Student: The target is the PTS system galactitol-specific IIA component from Bacillota, with this sequence: MLKNYLNENCILLRPEVDDKFKLLGNMSDLLMREGYVTEDFGQRVIEREKVFPTGLPMEKVGFAIPHADVKYVKKSGLCIAILDKPISFFRMDDNNVAIDIDFVVMIAMKNPDEQLKTLQSLIDSFNNIEGWLELRRVSRVQEAIERLKELFKSFSPN

The starting minibinder is: MSKEEKRLKKIEELEEEILEGFKELDKEQEKAEKAGKPTKEMKEAAYNLKMLIFEYIKEKNKNQ

In silico complex, binder last:
Amino acid sequence: MLKNYLNENCILLRPEVDDKFKLLGNMSDLLMREGYVTEDFGQRVIEREKVFPTGLPMEKVGFAIPHADVKYVKKSGLCIAILDKPISFFRMDDNNVAIDIDFVVMIAMKNPDEQLKTLQSLIDSFNNIEGWLELRRVSRVQEAIERLKELFKSFSPN
Amino acid sequence: MSKEEKRLKKIEELEEEILEGFKELDKEQEKAEKAGKPTKEMKEAAYNLKMLIFEYIKEKNKNQ
């Protein structure tokens, strides 16, 4: 289930950053510090995002789902950034179109099967736009975790 | 075959292609790392996987 990949230490609530690559580095550093990924993961995520933009425009909100090669992952987990000032990412289906991103869900999965299942569940959860919008109003990371567990409850394949 | 059965079959086919696309992109990115720069093969693998994922999202959302 997606909720089993949540760690309160891997949630960035309204971080003071406005550059996508600095954000991706910060998120990757959290995953590394918590033992999810190797030292090289952040560089691989940034390199992959340059050739594989992950911006997904949904109604009212933008999502990004940055990731890297599974070989850089020690244990499966997520890092989630909840932004109050959108950060520009390129659109997945058009590398030349920039879109405003409100939520970044960095995916660190140990194998391609988990990557696919995570992608499936995240895409389903993104359709709950009001649930994600409520997430922007939380004041504490523990609140964010509770809301994310509810968002992920209905879409887990387990 | 009903419309829903065709949609579900397409989704299943895309899921299989996406799985192989992740594997192929990982393989080609490793080669690009050793070359010290993005390769054409890495960019092609990334493009193919992105288009599969986007088509998958589109198929999943047809009834939404």

All structures and binding outcomes here are computed by a model, and none is measured.

What does E15R do in the binder's first helix?

Tutor: It is predicted to diminish binding sharply. Glu15 lies against the target's Leu116 and hydrogen-bonds to its Gln120. Arginine still touches Gln120 but loses both the bond and the leucine contact, suggesting that the longer, positive side chain fits poorly.

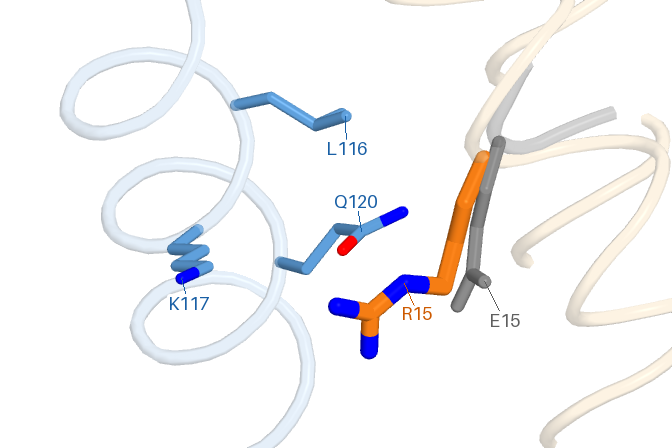
E15R near target Leu116, Lys117 and Gln120, with the old side chain gray, the new one orange and target residues blue. Only one of the repeated predictions is pictured each time, with dashes for its possible hydrogen bonds; some don't hold up in repeat predictions, and the text doesn't count them.

Student: What about L25I, further along that helix?

Tutor: The modelled interface is essentially unchanged. Both hydrophobic isomers rest against the target's Arg48 and Phe52, so the position of the branch seems unimportant here. The starting design remains the current lead.

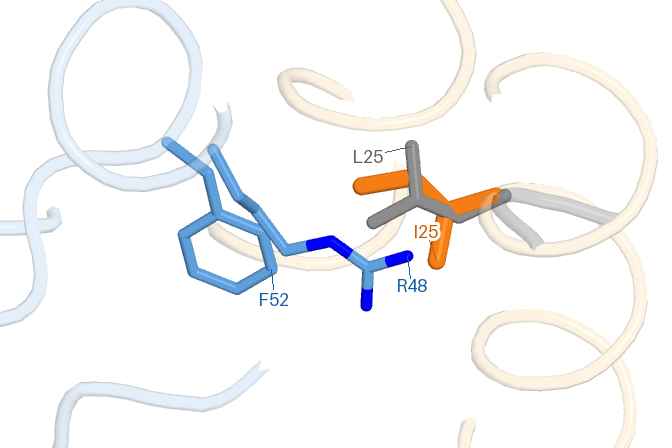
L25I beside target Arg48 and Phe52.

Student: And L49V, in the second helix?

Tutor: This variant is less likely to bind, by the model. Valine keeps leucine's contact with target Phe52, but the binder's first helix loses contacts with the target's Pro112, Asp113 and Gln115. The shorter side chain may change how the helices settle.

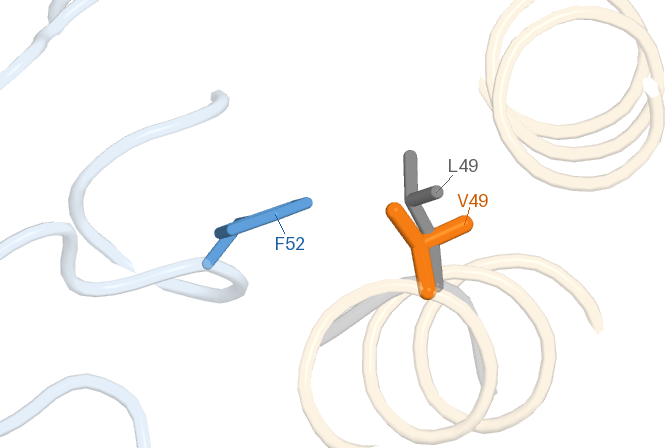
L49V beside target Phe52.

Student: How does A46K fare, one turn away?

Tutor: The modelled interface deteriorates badly. Ala46 nestles against the target's Val51 and Phe52, whereas with lysine the model cannot place the binder reliably. A long, charged side chain probably has no room on that hydrophobic patch.

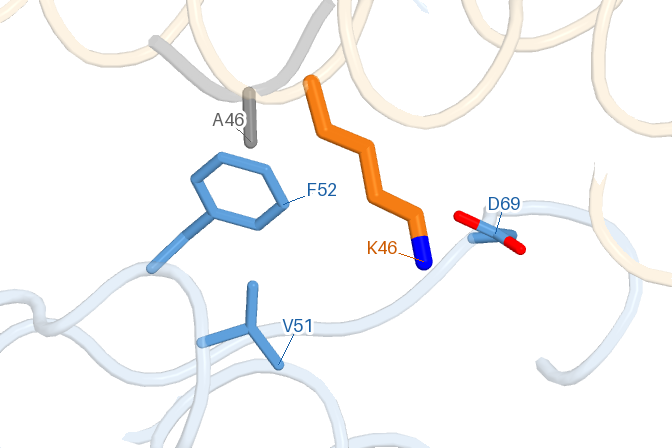
A46K with target Val51, Phe52 and Asp69.

Student: What happens with Q29L in the first helix?

Tutor: Predicted binding diminishes greatly. Gln29 hydrogen-bonds to the target's Arg48 and touches its Asp69. Leucine only leans on Arg48, with no polar group to offer, which likely matters on such a charged surface.

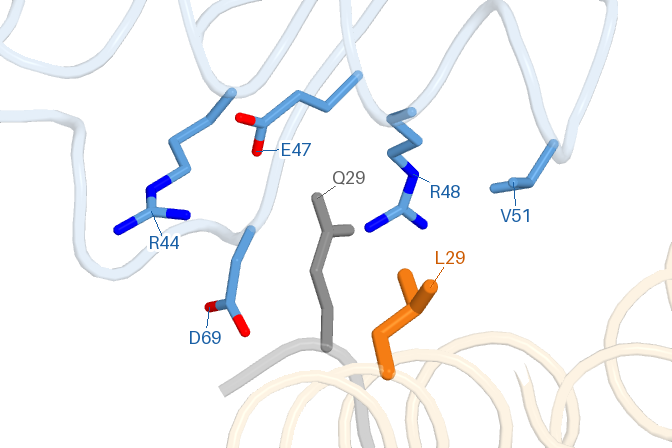
Q29L among target Arg44, Glu47, Arg48, Val51 and Asp69.

Student: And N61M, near the end of the second helix?

Tutor: That substitution is predicted to boost binding. Asparagine's hydrogen bond to target Asn127 gives way to methionine's contact with target Phe126, and binder Lys60 now meets target Ile123. Covering nonpolar surface may be worth more here than the polar bond. This variant becomes the current lead.

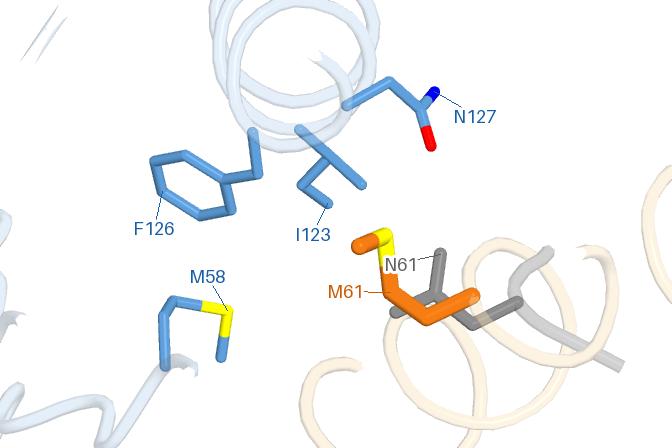
N61M with target Met58, Ile123, Phe126 and Asn127.

Student: With Met61 in place, what does L25E do?

Tutor: The modelled interface deteriorates. Glutamate forms a salt bridge with target Arg48, but gives up leucine's contact with target Phe52 and sits near the negative target Asp69. The binder's Asp26 and Gln29 also lose their bonds to Arg48, so the new charge seems to compete with its neighbours.

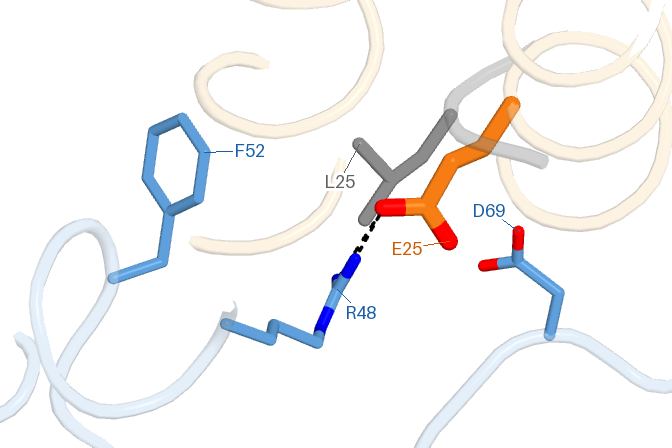
L25E near target Arg48, Phe52 and Asp69.

Student: What comes of F54W in the second helix?

Tutor: By the model, this variant is more likely to bind. In the current lead, Phe54 touches the target's Leu56 and Asp93. Tryptophan keeps both and extends to Pro57, Arg91 and Met92, so its broader ring plausibly covers this surface better. Binder Lys50 also trades a hydrogen bond to target Asn95 for contact with target Pro53. The current lead now carries F54W and N61M.

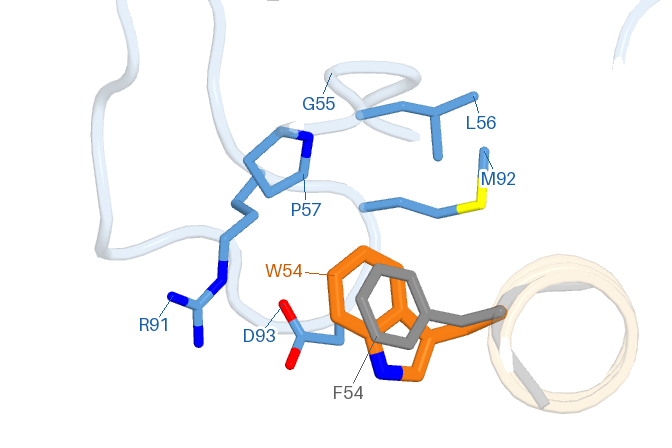
F54W with target Gly55, Leu56, Pro57, Arg91, Met92 and Asp93.

Student: How does Q29L behave on this background?

Tutor: Again it is predicted to diminish binding steeply. Leucine keeps the contact with target Asp69 this time, but the hydrogen bond to target Arg48 goes, as does binder Asp26's salt bridge to that arginine. Both Q29L variants also lose Asp26's bond to the backbone of target Val70, suggesting that Gln29 supports a polar network.

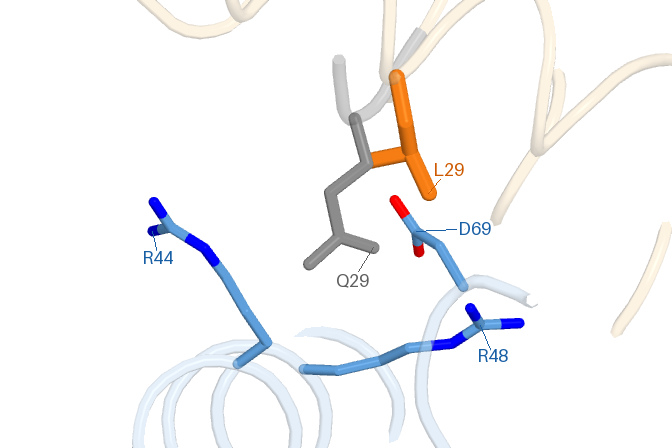
Q29L beside target Arg44, Arg48 and Asp69.

Student: What about Q64N, at the binder's tail?

Tutor: Predicted binding holds steady. Glutamine only grazes target Asn127, while asparagine hydrogen-bonds to it. A bond from a presumably mobile chain end may add little, and the substitution is not kept.

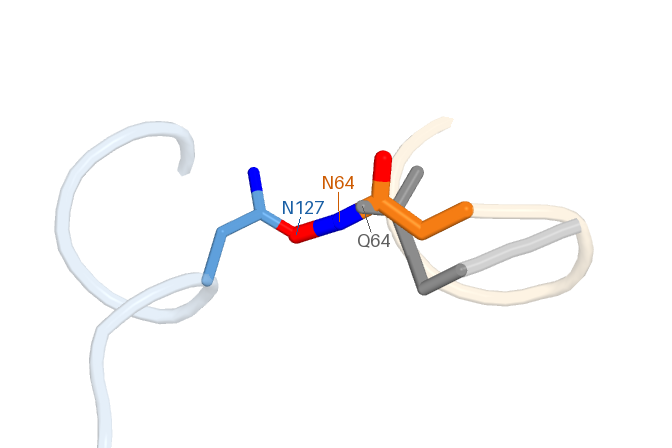
Q64N beside target Asn127.

Student: And M42S, early in the second helix?

Tutor: The variant is about as likely to bind as the current lead, by the model. Methionine touches target Val51, while serine finds no lasting partner. Binder Asp26 also loses its links to the target's Arg48, Asp69 and Val70, and the contacts do not explain why that costs so little. Met42 stays.

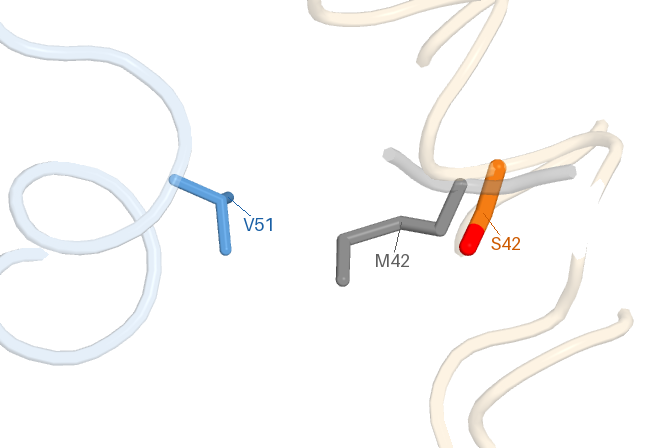
M42S beside target Val51.

Student: What does W54H do?

Tutor: The modelled interface deteriorates severely. Histidine retains target Asp93 but lets go of Leu56, Pro57, Arg91 and Met92, and binder Lys50 loses its bond to the backbone of target Met92. Together with the phenylalanine comparison, this suggests the site favors a large, mostly nonpolar ring over a small, polar one.

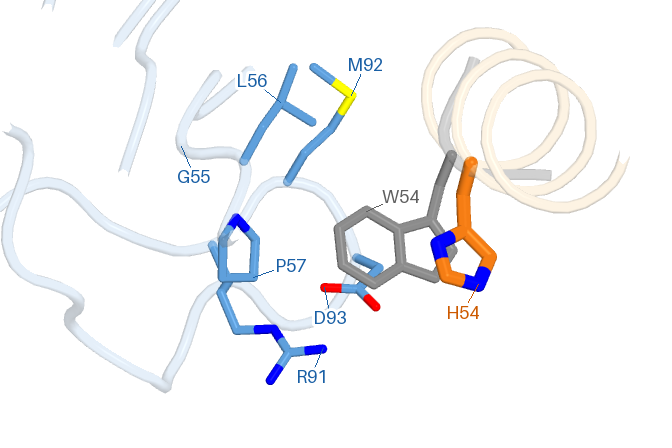
W54H with target Gly55, Leu56, Pro57, Arg91, Met92 and Asp93.

Student: Back at the tail, how does Q64M fare?

Tutor: It makes no real difference to predicted binding. Methionine reaches target Met58 in place of glutamine's faint touch on Asn127, and binder Met61 picks up target Ile123. Neither the polar nor the hydrophobic replacement seems to matter here, so Gln64 remains.

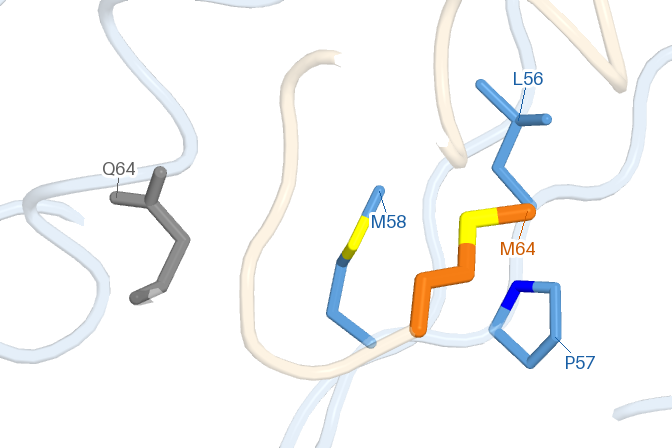
Q64M near target Leu56, Pro57 and Met58, with the old binder laid onto the new pose.

Student: And A46G in the second helix?

Tutor: Binding becomes less likely, by the model. Alanine's methyl group meets the target's Val51 and Phe52, whereas glycine scarcely reaches Phe52. The binder's Met42 and Leu49 lose their hold on that patch too, and glycine may loosen the helix. Given the lysine result, a small side chain appears preferable to either a long one or none.

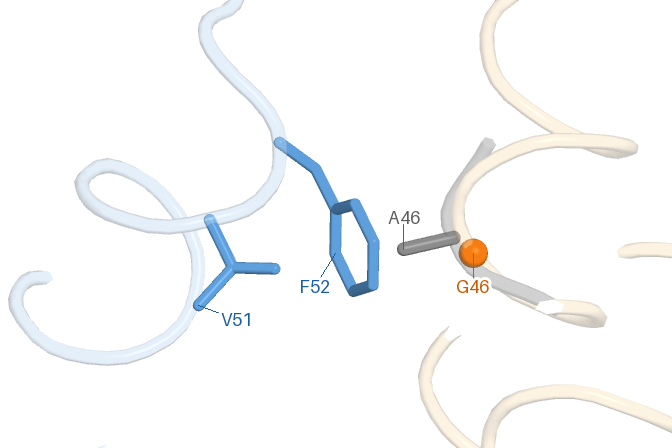
A46G beside target Val51 and Phe52.

Student: What follows from I18D in the first helix?

Tutor: The model makes this variant far less likely to bind. Ile18 sits against the target's Leu116 and Leu119, and with aspartate no dependable bound arrangement emerges. Burying a charge against leucines is costly, which is the probable cause.

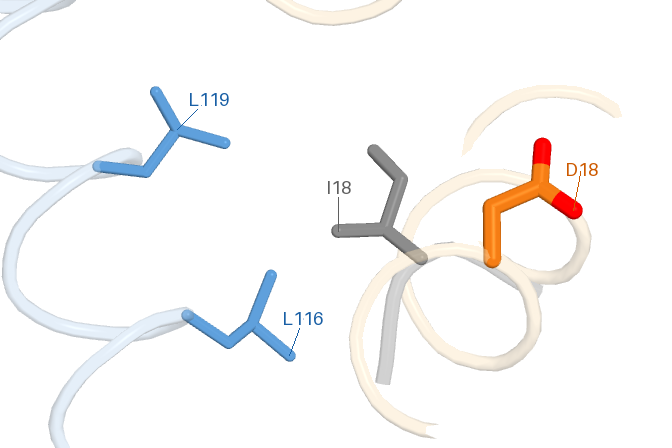
I18D near target Leu116 and Leu119, with the variant laid onto the earlier design's pose.

Student: How about I53F in the second helix?

Tutor: It is predicted to diminish binding strongly. Isoleucine contacts the target's Met92 and Leu119, and phenylalanine adds Phe52 and Ile123. However, the binder's Glu15, Leu19 and Lys23 part from the target's Leu116, Asp113 and Pro112, respectively. The ring may act as a wedge, gaining local contact while displacing the other helix.

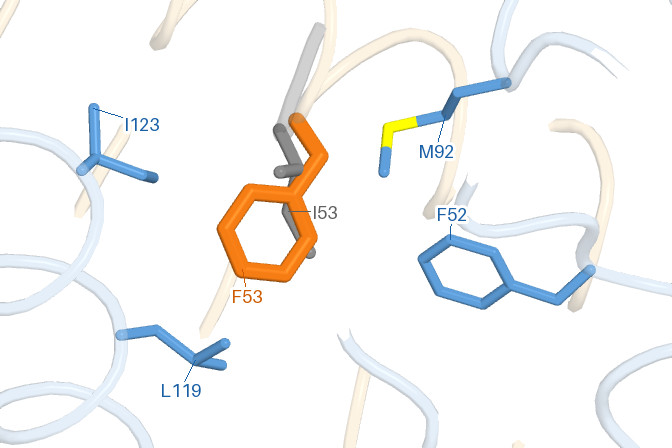
I53F among target Phe52, Met92, Leu119 and Ile123.

Student: And I57A, a turn further on?

Tutor: The modelled interface is about as good as before. Alanine keeps target Ile123 but loses Leu56, while binder Met61 moves from target Phe126 to Met58. Such adjustments may offset the smaller side chain. The current lead keeps Ile57.

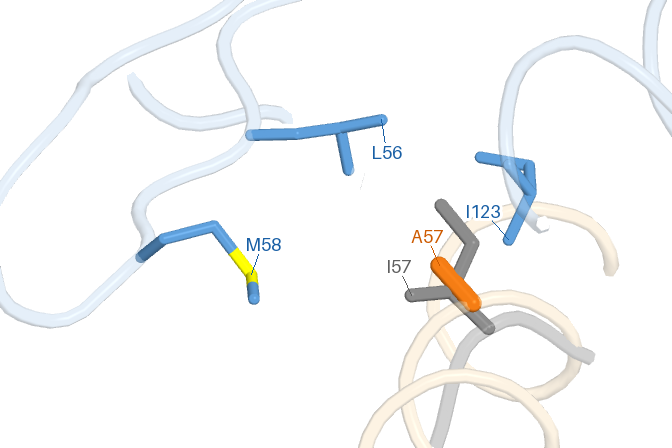
I57A with target Leu56, Met58 and Ile123.

Student: What does Y56N do next door?

Tutor: Predicted binding diminishes by a wide margin. Tyrosine's ring lies across the target's Leu119 and Ile123. Asparagine replaces those contacts with a hydrogen bond to target Gln120, which apparently cannot make up for the lost hydrophobic cover. Contacts along the binder's first helix shift as well.

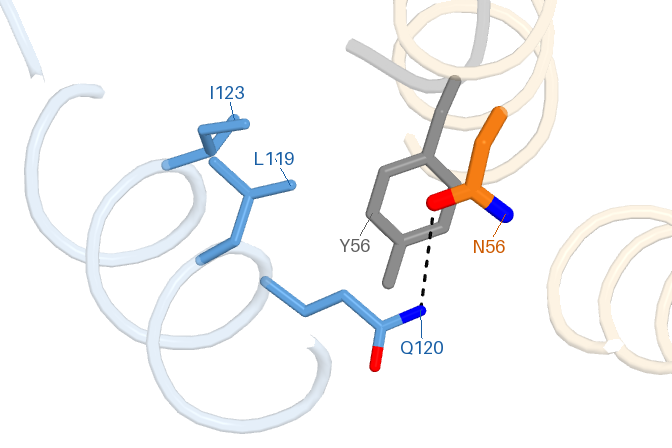
Y56N near target Leu119, Gln120 and Ile123.

Student: And E30S in the first helix?

Tutor: By the model, the chance of binding hardly moves. In the current lead, Glu30 only brushes the target's Asp69 and Lys71. Serine hydrogen-bonds to both, but such bonds may merely replace ones to water. The substitution is not carried forward.

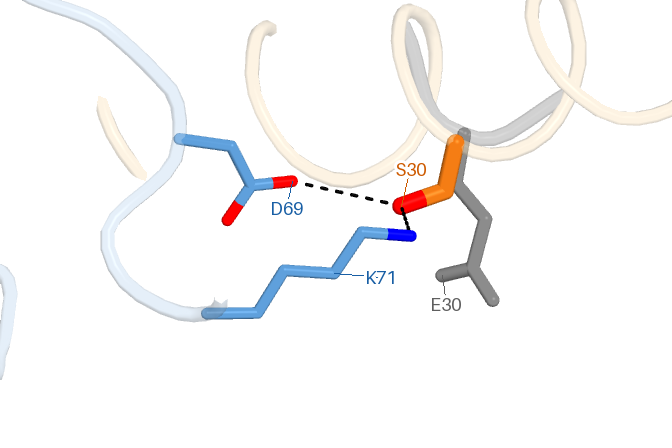
E30S beside target Asp69 and Lys71.

Student: Which design comes out best overall?

Tutor: The one combining F54W and N61M, which has a confidently modelled interface and is predicted to be far more likely to bind than the start. Its sequence is: MSKEEKRLKKIEELEEEILEGFKELDKEQEKAEKAGKPTKEMKEAAYNLKMLIWEYIKEKMKNQ

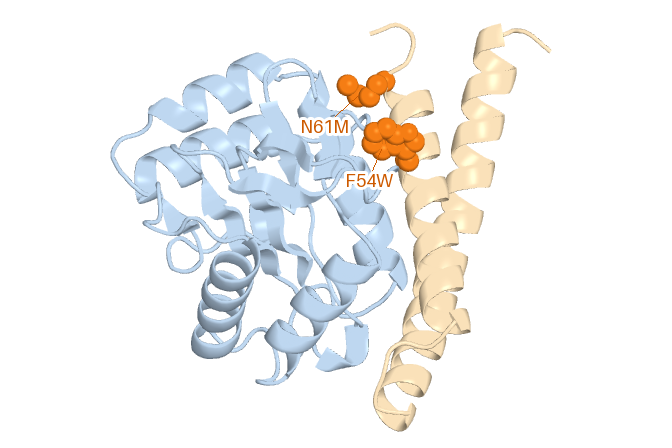
The whole final complex, with the target pale blue, the binder pale orange and the substituted Trp54 and Met61 as orange spheres.

Student: So what does this target want from a binder?

Tutor: The predictions favor a closely fitted hydrophobic face. Binder position 54 does best with a broad ring, tryptophan, spanning the target's Leu56, Pro57 and the loop around Met92. At 61, methionine near target Phe126 is preferred to asparagine. The binder's Ile18 and Tyr56 supply nonpolar cover for the target helix bearing Leu116, Leu119 and Ile123. Size matters around the target's Phe52 and Met92, where the favored binder residues are alanine at 46, leucine at 49, isoleucine at 53, and leucine or isoleucine at 25.

Beside that face, the predictions favor keeping two polar pairings: binder Glu15 with target Gln120, and binder Gln29 with target Arg48. They disfavor the charges tried at 18, 25 and 46, arginine at 15, leucine at 29, a bulky ring at 53, smaller side chains at 46 and 49, and small polar replacements at 54 and 56. Binder positions 30, 42, 57 and 64 tolerate the substitutions tried, and an extra contact there is not enough to boost predicted binding.